# Designing an antibody Fv against a helix-turn-helix regulator

The target is a helix-turn-helix transcriptional regulator from Streptococcus suis, or possibly one domain of it.

Target sequence: MKYQNNIQKIRKQHKLTQQELADEVGITSRTLQRYESGESEIKLSKATILADYFDVPVSEIVNYNVPEDSVIITKDTYDLLVDGFNKYEAIKSSIRNLLDL

Starting Fv, numbered sequentially along each chain: VH: EVQLQESGPSLVKPSQTLSLTCSVTGDSITRGSQSWIRKFPGNKLEYMGYINYDGYVKYHPSLKSRISITRDTSKNQHYLQLSSVTTEDTATYYCANIRKGYWGEGTLVTVSA VL: DIVLTQSPATLSVTPGDSVSLSCRASQSVDLLLHWYQQKSHESPRLLIKYTEIRASGIPSRFSGSGSGTDFTLSINSVETEDFGMYFCQQKRRRPETFGGGTKLEIK

Everything said here about structure and binding comes from computational prediction, not measurement.

## 1. VH Q34W + R99Q + K100R

The starting Fv, the first running best, has no reliably modelled position on the target, so Q34 in CDR-H1 and R99 and K100 in CDR-H3 have no assignable partners. Predicted binding is essentially unchanged. The mutant is no more firmly placed, and the mutations are dropped.

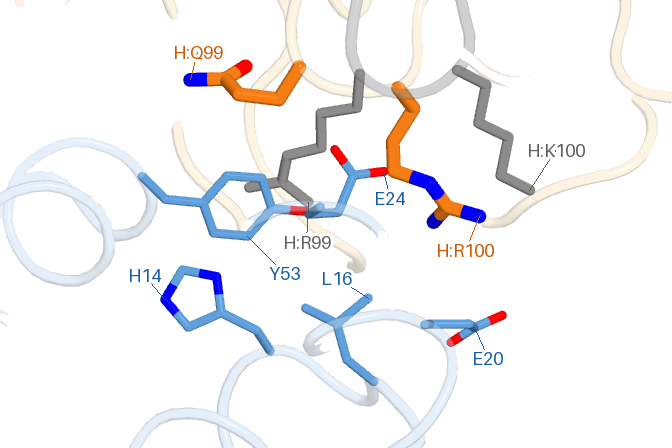
VH R99Q and K100R with target H14, E24 and Y53, showing old side chains in gray, new ones in orange and target residues in blue. In every panel, a dashed line is a polar contact in that particular model; a bond that most other predictions lack is treated as absent in the text.

## 2. VH Y53E + R99I + VL L32I

These mutations add an acid to CDR-H2, remove a charge from CDR-H3 and reshape a CDR-L1 leucine, all at positions without known contacts. The mutant comes out level in the prediction. Its placement remains uncertain, and the start is retained.

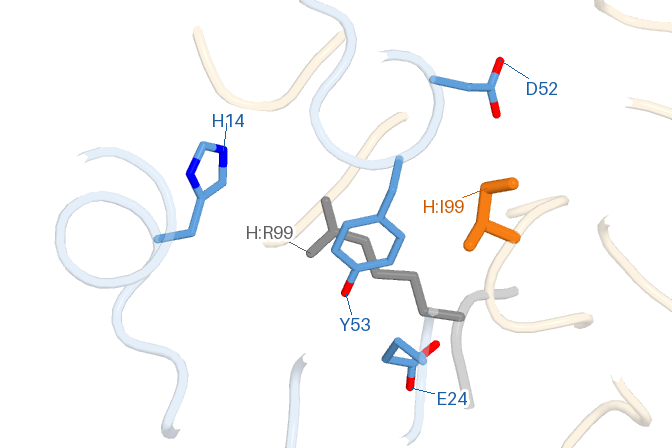
VH R99I with target H14, E24, D52 and Y53.

## 3. VH Y53P

Proline replaces the CDR-H2 tyrosine, still without a defined partner, and restricts the backbone. No appreciable change in affinity is expected. No dependable interface forms, so the mutation is set aside.

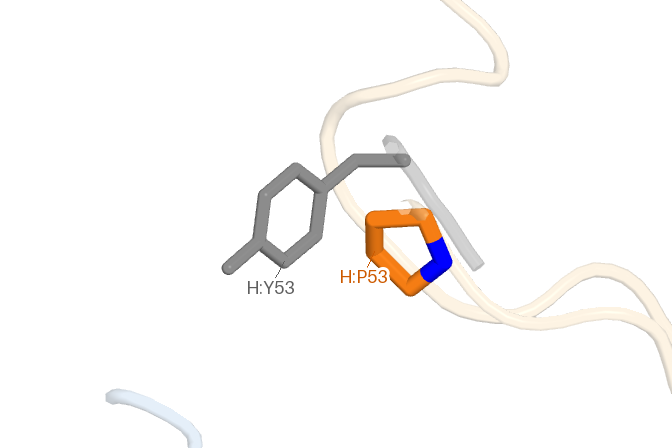
VH Y53P, with the old binder overlaid on the new pose and no target residue near enough to draw.

## 4. VH R99N + VL Y50N + I53G

Three residues with no established contacts become smaller, one in CDR-H3 and two in CDR-L2. Predicted binding is weaker, and the mutant is discarded. Neither model is settled enough for contacts to explain the decline.

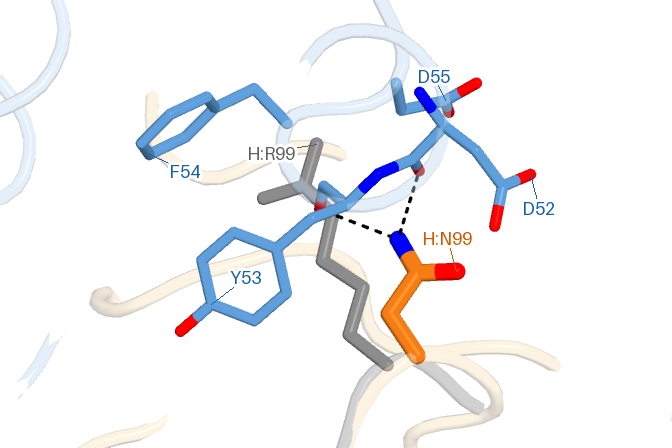
VH R99N with target D52, Y53, F54 and D55.

## 5. VH Y53W + VL L32K

A larger ring enters CDR-H2 and a positive charge enters CDR-L1, where the old residues have no known partners. The pair is expected to reduce affinity and is not kept. The binding mode stays undefined, leaving the cause open.

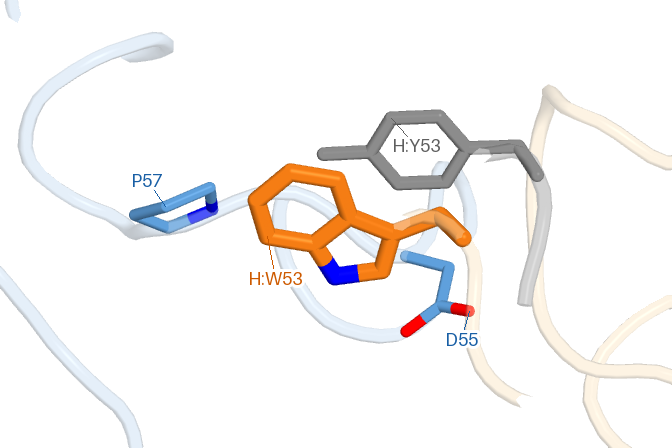
VH Y53W with target D55 and P57.

## 6. VL Y50I

This CDR-L2 tyrosine, also without assigned contacts, gives way to a branched aliphatic residue. The mutant is inferior by the score, so the start stands. It has no trustworthy pose, but mutant 4 also loses this tyrosine and declines, suggesting that the ring or its hydroxyl matters.

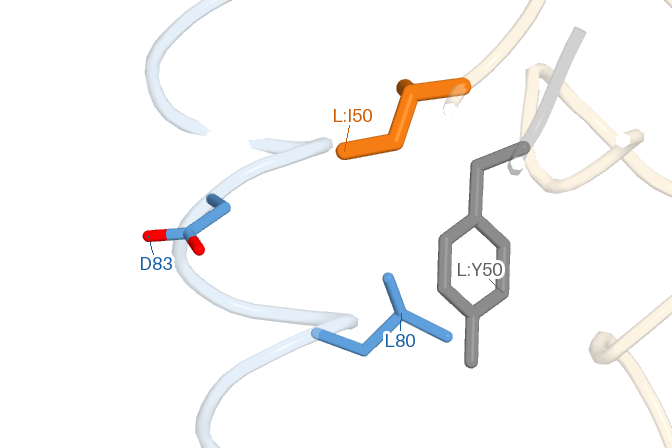
VL Y50I with target L80 and D83.

## 7. VH K100R + VL I53V + K91R

Lysines in CDR-H3 and CDR-L3 become arginines, and a CDR-L2 isoleucine is shortened. None has a defined partner beforehand. The mutant comes out ahead in the prediction and becomes the running best.

An interface now emerges. VL R91 forms a salt bridge with target D52, VL V53 rests against target G26, and VH R100 grazes target L16, E24 and Y53. Arginine's broad guanidinium group pairs well with a carboxylate and may help anchor the Fv, although no mutation can be credited individually.

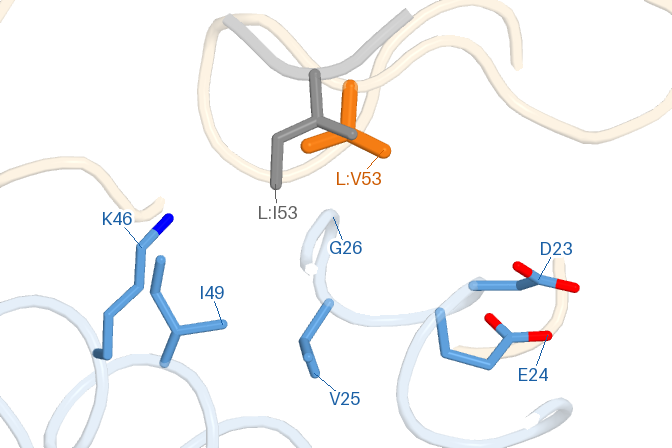
VL I53V with target E24, V25, G26 and I49.

## 8. VH R99Q

In the running best, VH R99 forms a salt bridge with target D55, hydrogen bonds to the backbone of target D52 and packs against target Y53. Glutamine takes its place. Predicted binding is much stronger, and the mutation is carried forward.

VH Q99 preserves the backbone bond and the packing, and meets target D55 with a neutral hydrogen bond. VH Y50 loses its bond to that aspartate, while VH S33 gains both a bond and packing there, and VH N52 bonds to the backbone of target F54. The shorter side chain probably lets neighboring loops settle around the aspartate. Context seems to matter, since the same mutation brings no gain in mutant 1, which has different accompanying mutations and no settled pose.

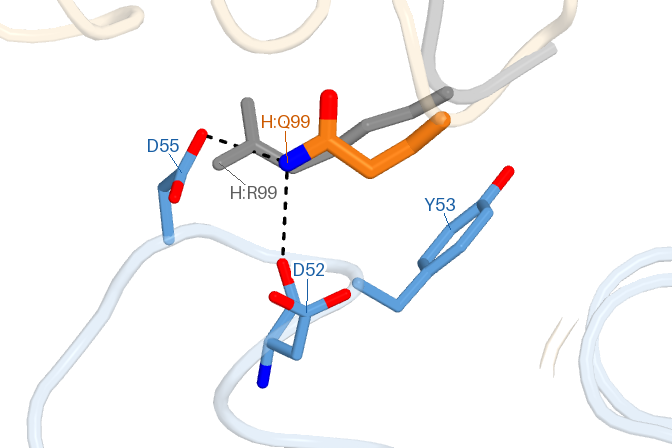
VH R99Q with target D52, Y53 and D55.

## 9. VH R31Q + Y56D + VL L31I

VH R31 in CDR-H1 lightly touches target H14, K15 and L16, VH Y56 in CDR-H2 brushes target T74, and VL L31 in CDR-L1 packs against target I49. Replacing all three is expected to reduce affinity sharply, and the mutant is rejected.

The Fv no longer has a reliable placement. Losing a positive charge and adding a negative one may be unfavorable near an acidic surface, but these modest contacts do not identify the cause.

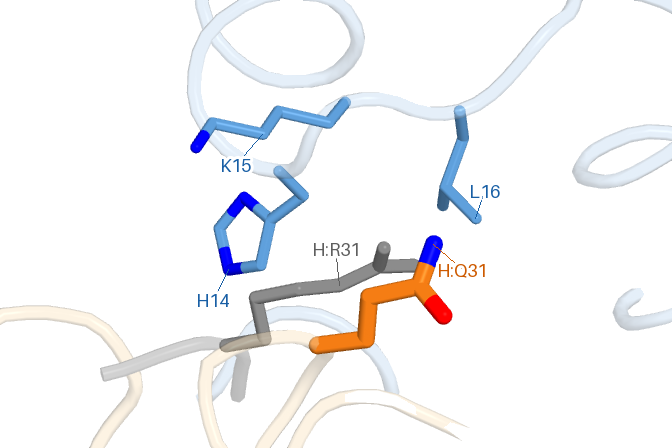
VH R31Q with target H14, K15 and L16.

## 10. VH R31L + Y50F

VH R31 again starts at the fringe of target H14, K15 and L16, while VH Y50 in CDR-H2 packs against target D55. The mutant is superior by the score and becomes the running best.

VH L31 now packs against target H14 and K15, plausibly because leucine can cover the histidine ring and the lysine's hydrocarbon stem without charge repulsion. VH F50 maintains the packing on target D55, giving up a hydroxyl that no longer bonds to it. The gain belongs to the pair, as neither mutation is tested alone.

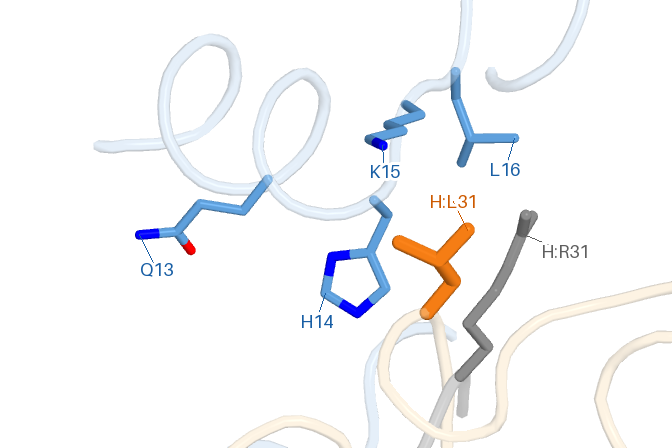
VH R31L with target Q13, H14, K15 and L16.

## 11. VH Y53K

VH Y53, which now packs against target H14, becomes a flexible, charged lysine. The mutant falls far behind in the prediction and is discarded.

The Fv shifts, with VH K53 bonding to the backbone of target D55 and VH Y56 packing against target D76. Meanwhile VH L31 loses its packing on target K15, and VH S33 and F50 lose theirs on target D55. The tyrosine's contact with the histidine appears to hold the surrounding interface in register.

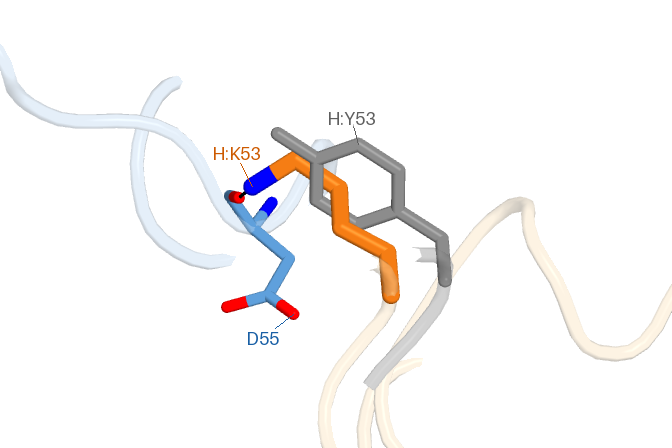
VH Y53K with target D55.

## 12. VH V57S

VH V57 lies in CDR-H2 but makes no persistent contact with the target. With serine there, predicted binding is about the same. The new residue also finds no partner, which probably explains the tolerance, and valine is retained.

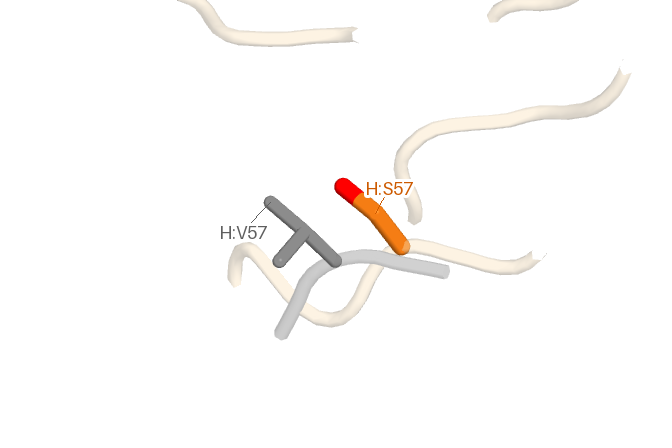
VH V57S, with no target residue close enough to draw.

## 13. VL L31E

An acid replaces the CDR-L1 leucine that packs against target I49. The mutant ties with the running best in the prediction and is not adopted. VL E31 only skims target S45 and I49, so close packing at this position seems dispensable.

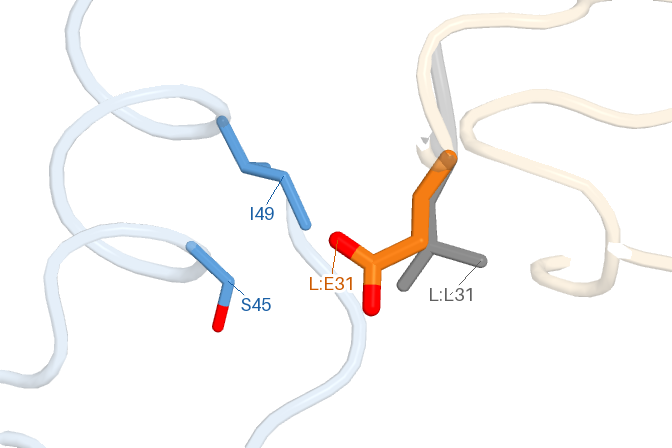
VL L31E with target S45 and I49.

## 14. VH Y53K + VL L31E + E96A

The residues touching target H14 and I49, VH Y53 and VL L31 respectively, change together with VL E96, a CDR-L3 residue without a lasting contact. Predicted binding is weaker, and the combination is dropped.

VH K53 grazes target V56, VL E31 skims target S45 and I49, and VL A96 has no partner. Target D76 gains a hydrogen bond from VH Y56 and a salt bridge from VH K58. VH L31 trades its packing on target H14 and K15 for a backbone hydrogen bond to the histidine, and VH F50 leaves target D55. Given mutants 11 and 13, VH Y53K is the likeliest cause, with the new polar contacts apparently unable to repay the lost packing.

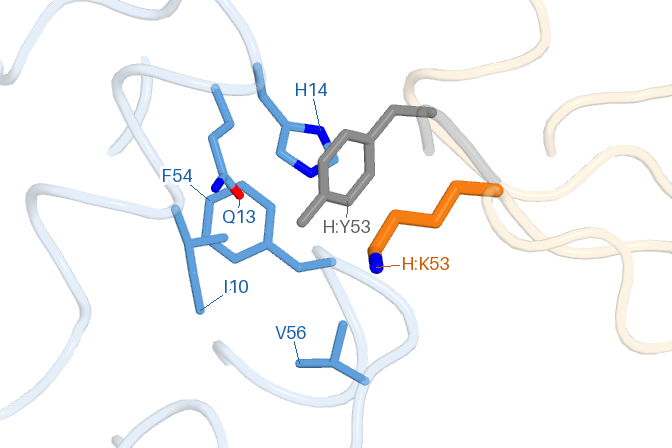
VH Y53K with target Q13, H14, F54 and V56.

## 15. VH Y53N + VL L32M + V53W

Before mutation, VH Y53 lies against target H14, VL L32 against target T48, I49 and D52, and VL V53 against target G26. The mutant is markedly inferior by the score and is not kept.

Each new residue retains those partners, and VH N53 even adds a hydrogen bond to target H14. Elsewhere, VH Y56 gains packing on target T74 and VH R100 bonds to the backbone of target H14. However, VH N52 loses its bond to the target F54 backbone, VH R100 leaves target Y53, and VL L31 leaves target I49. The altered side-chain sizes may disturb the overall fit, though their effects cannot be separated.

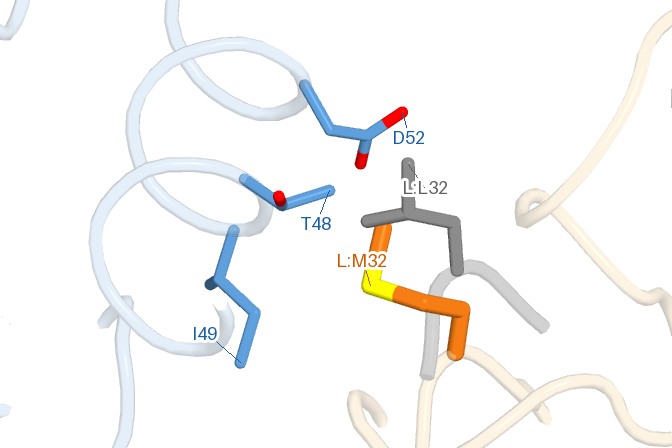
VL L32M with target T48, I49 and D52.

## The final design and what the target favors

The overall best is mutant 10, carrying VH R31L + Y50F + R99Q + K100R and VL I53V + K91R. Its interface is confidently modelled, and its predicted binding is far stronger than that of the start.

Final Fv: VH: EVQLQESGPSLVKPSQTLSLTCSVTGDSITLGSQSWIRKFPGNKLEYMGFINYDGYVKYHPSLKSRISITRDTSKNQHYLQLSSVTTEDTATYYCANIQRGYWGEGTLVTVSA VL: DIVLTQSPATLSVTPGDSVSLSCRASQSVDLLLHWYQQKSHESPRLLIKYTEVRASGIPSRFSGSGSGTDFTLSINSVETEDFGMYFCQQRRRRPETFGGGTKLEIK

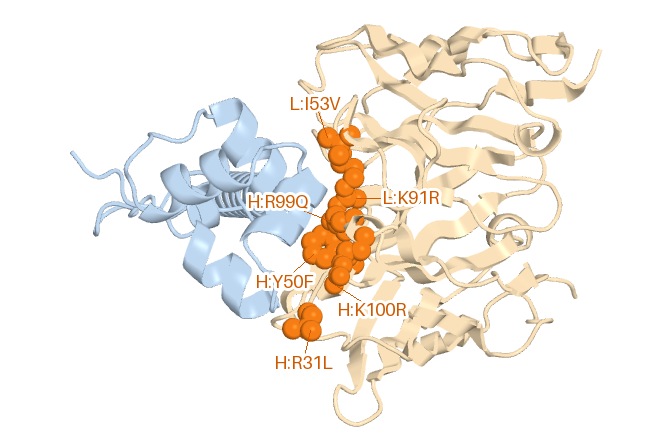
The final complex, with the target in pale blue, the Fv in pale orange and side chains that differ from the start as orange spheres.

The predictions favor an interface centered on target D52 to D55. VL R91 supplies positive charge to both aspartates, while neutral hydrogen bonding comes from VH S33, N52 and Q99 and from VL Y50. Glutamine at VH 99 has the clearest individual support, outperforming arginine despite forfeiting a salt bridge. At the margins, the framework lysines VL K49 and VH K64 pair with target E24 and D76, respectively.

Packing surrounds this polar center. The models favor tyrosine at VH 53 and leucine at VH 31 against target H14, with phenylalanine at VH 50 over target D55 and VH R100 against target Y53. VL Y50 spans target V25, I49, D52 and Y53, VL L32 covers target T48, I49 and D52, and the compact VL V53 meets target G26.

VH 57 and VL 31 each tolerate the polar replacement tried. The predictions argue against lysine at VH 53, against removing the VL 50 tyrosine, and against gaining scattered polar contacts at the expense of packing around target H14 and D55.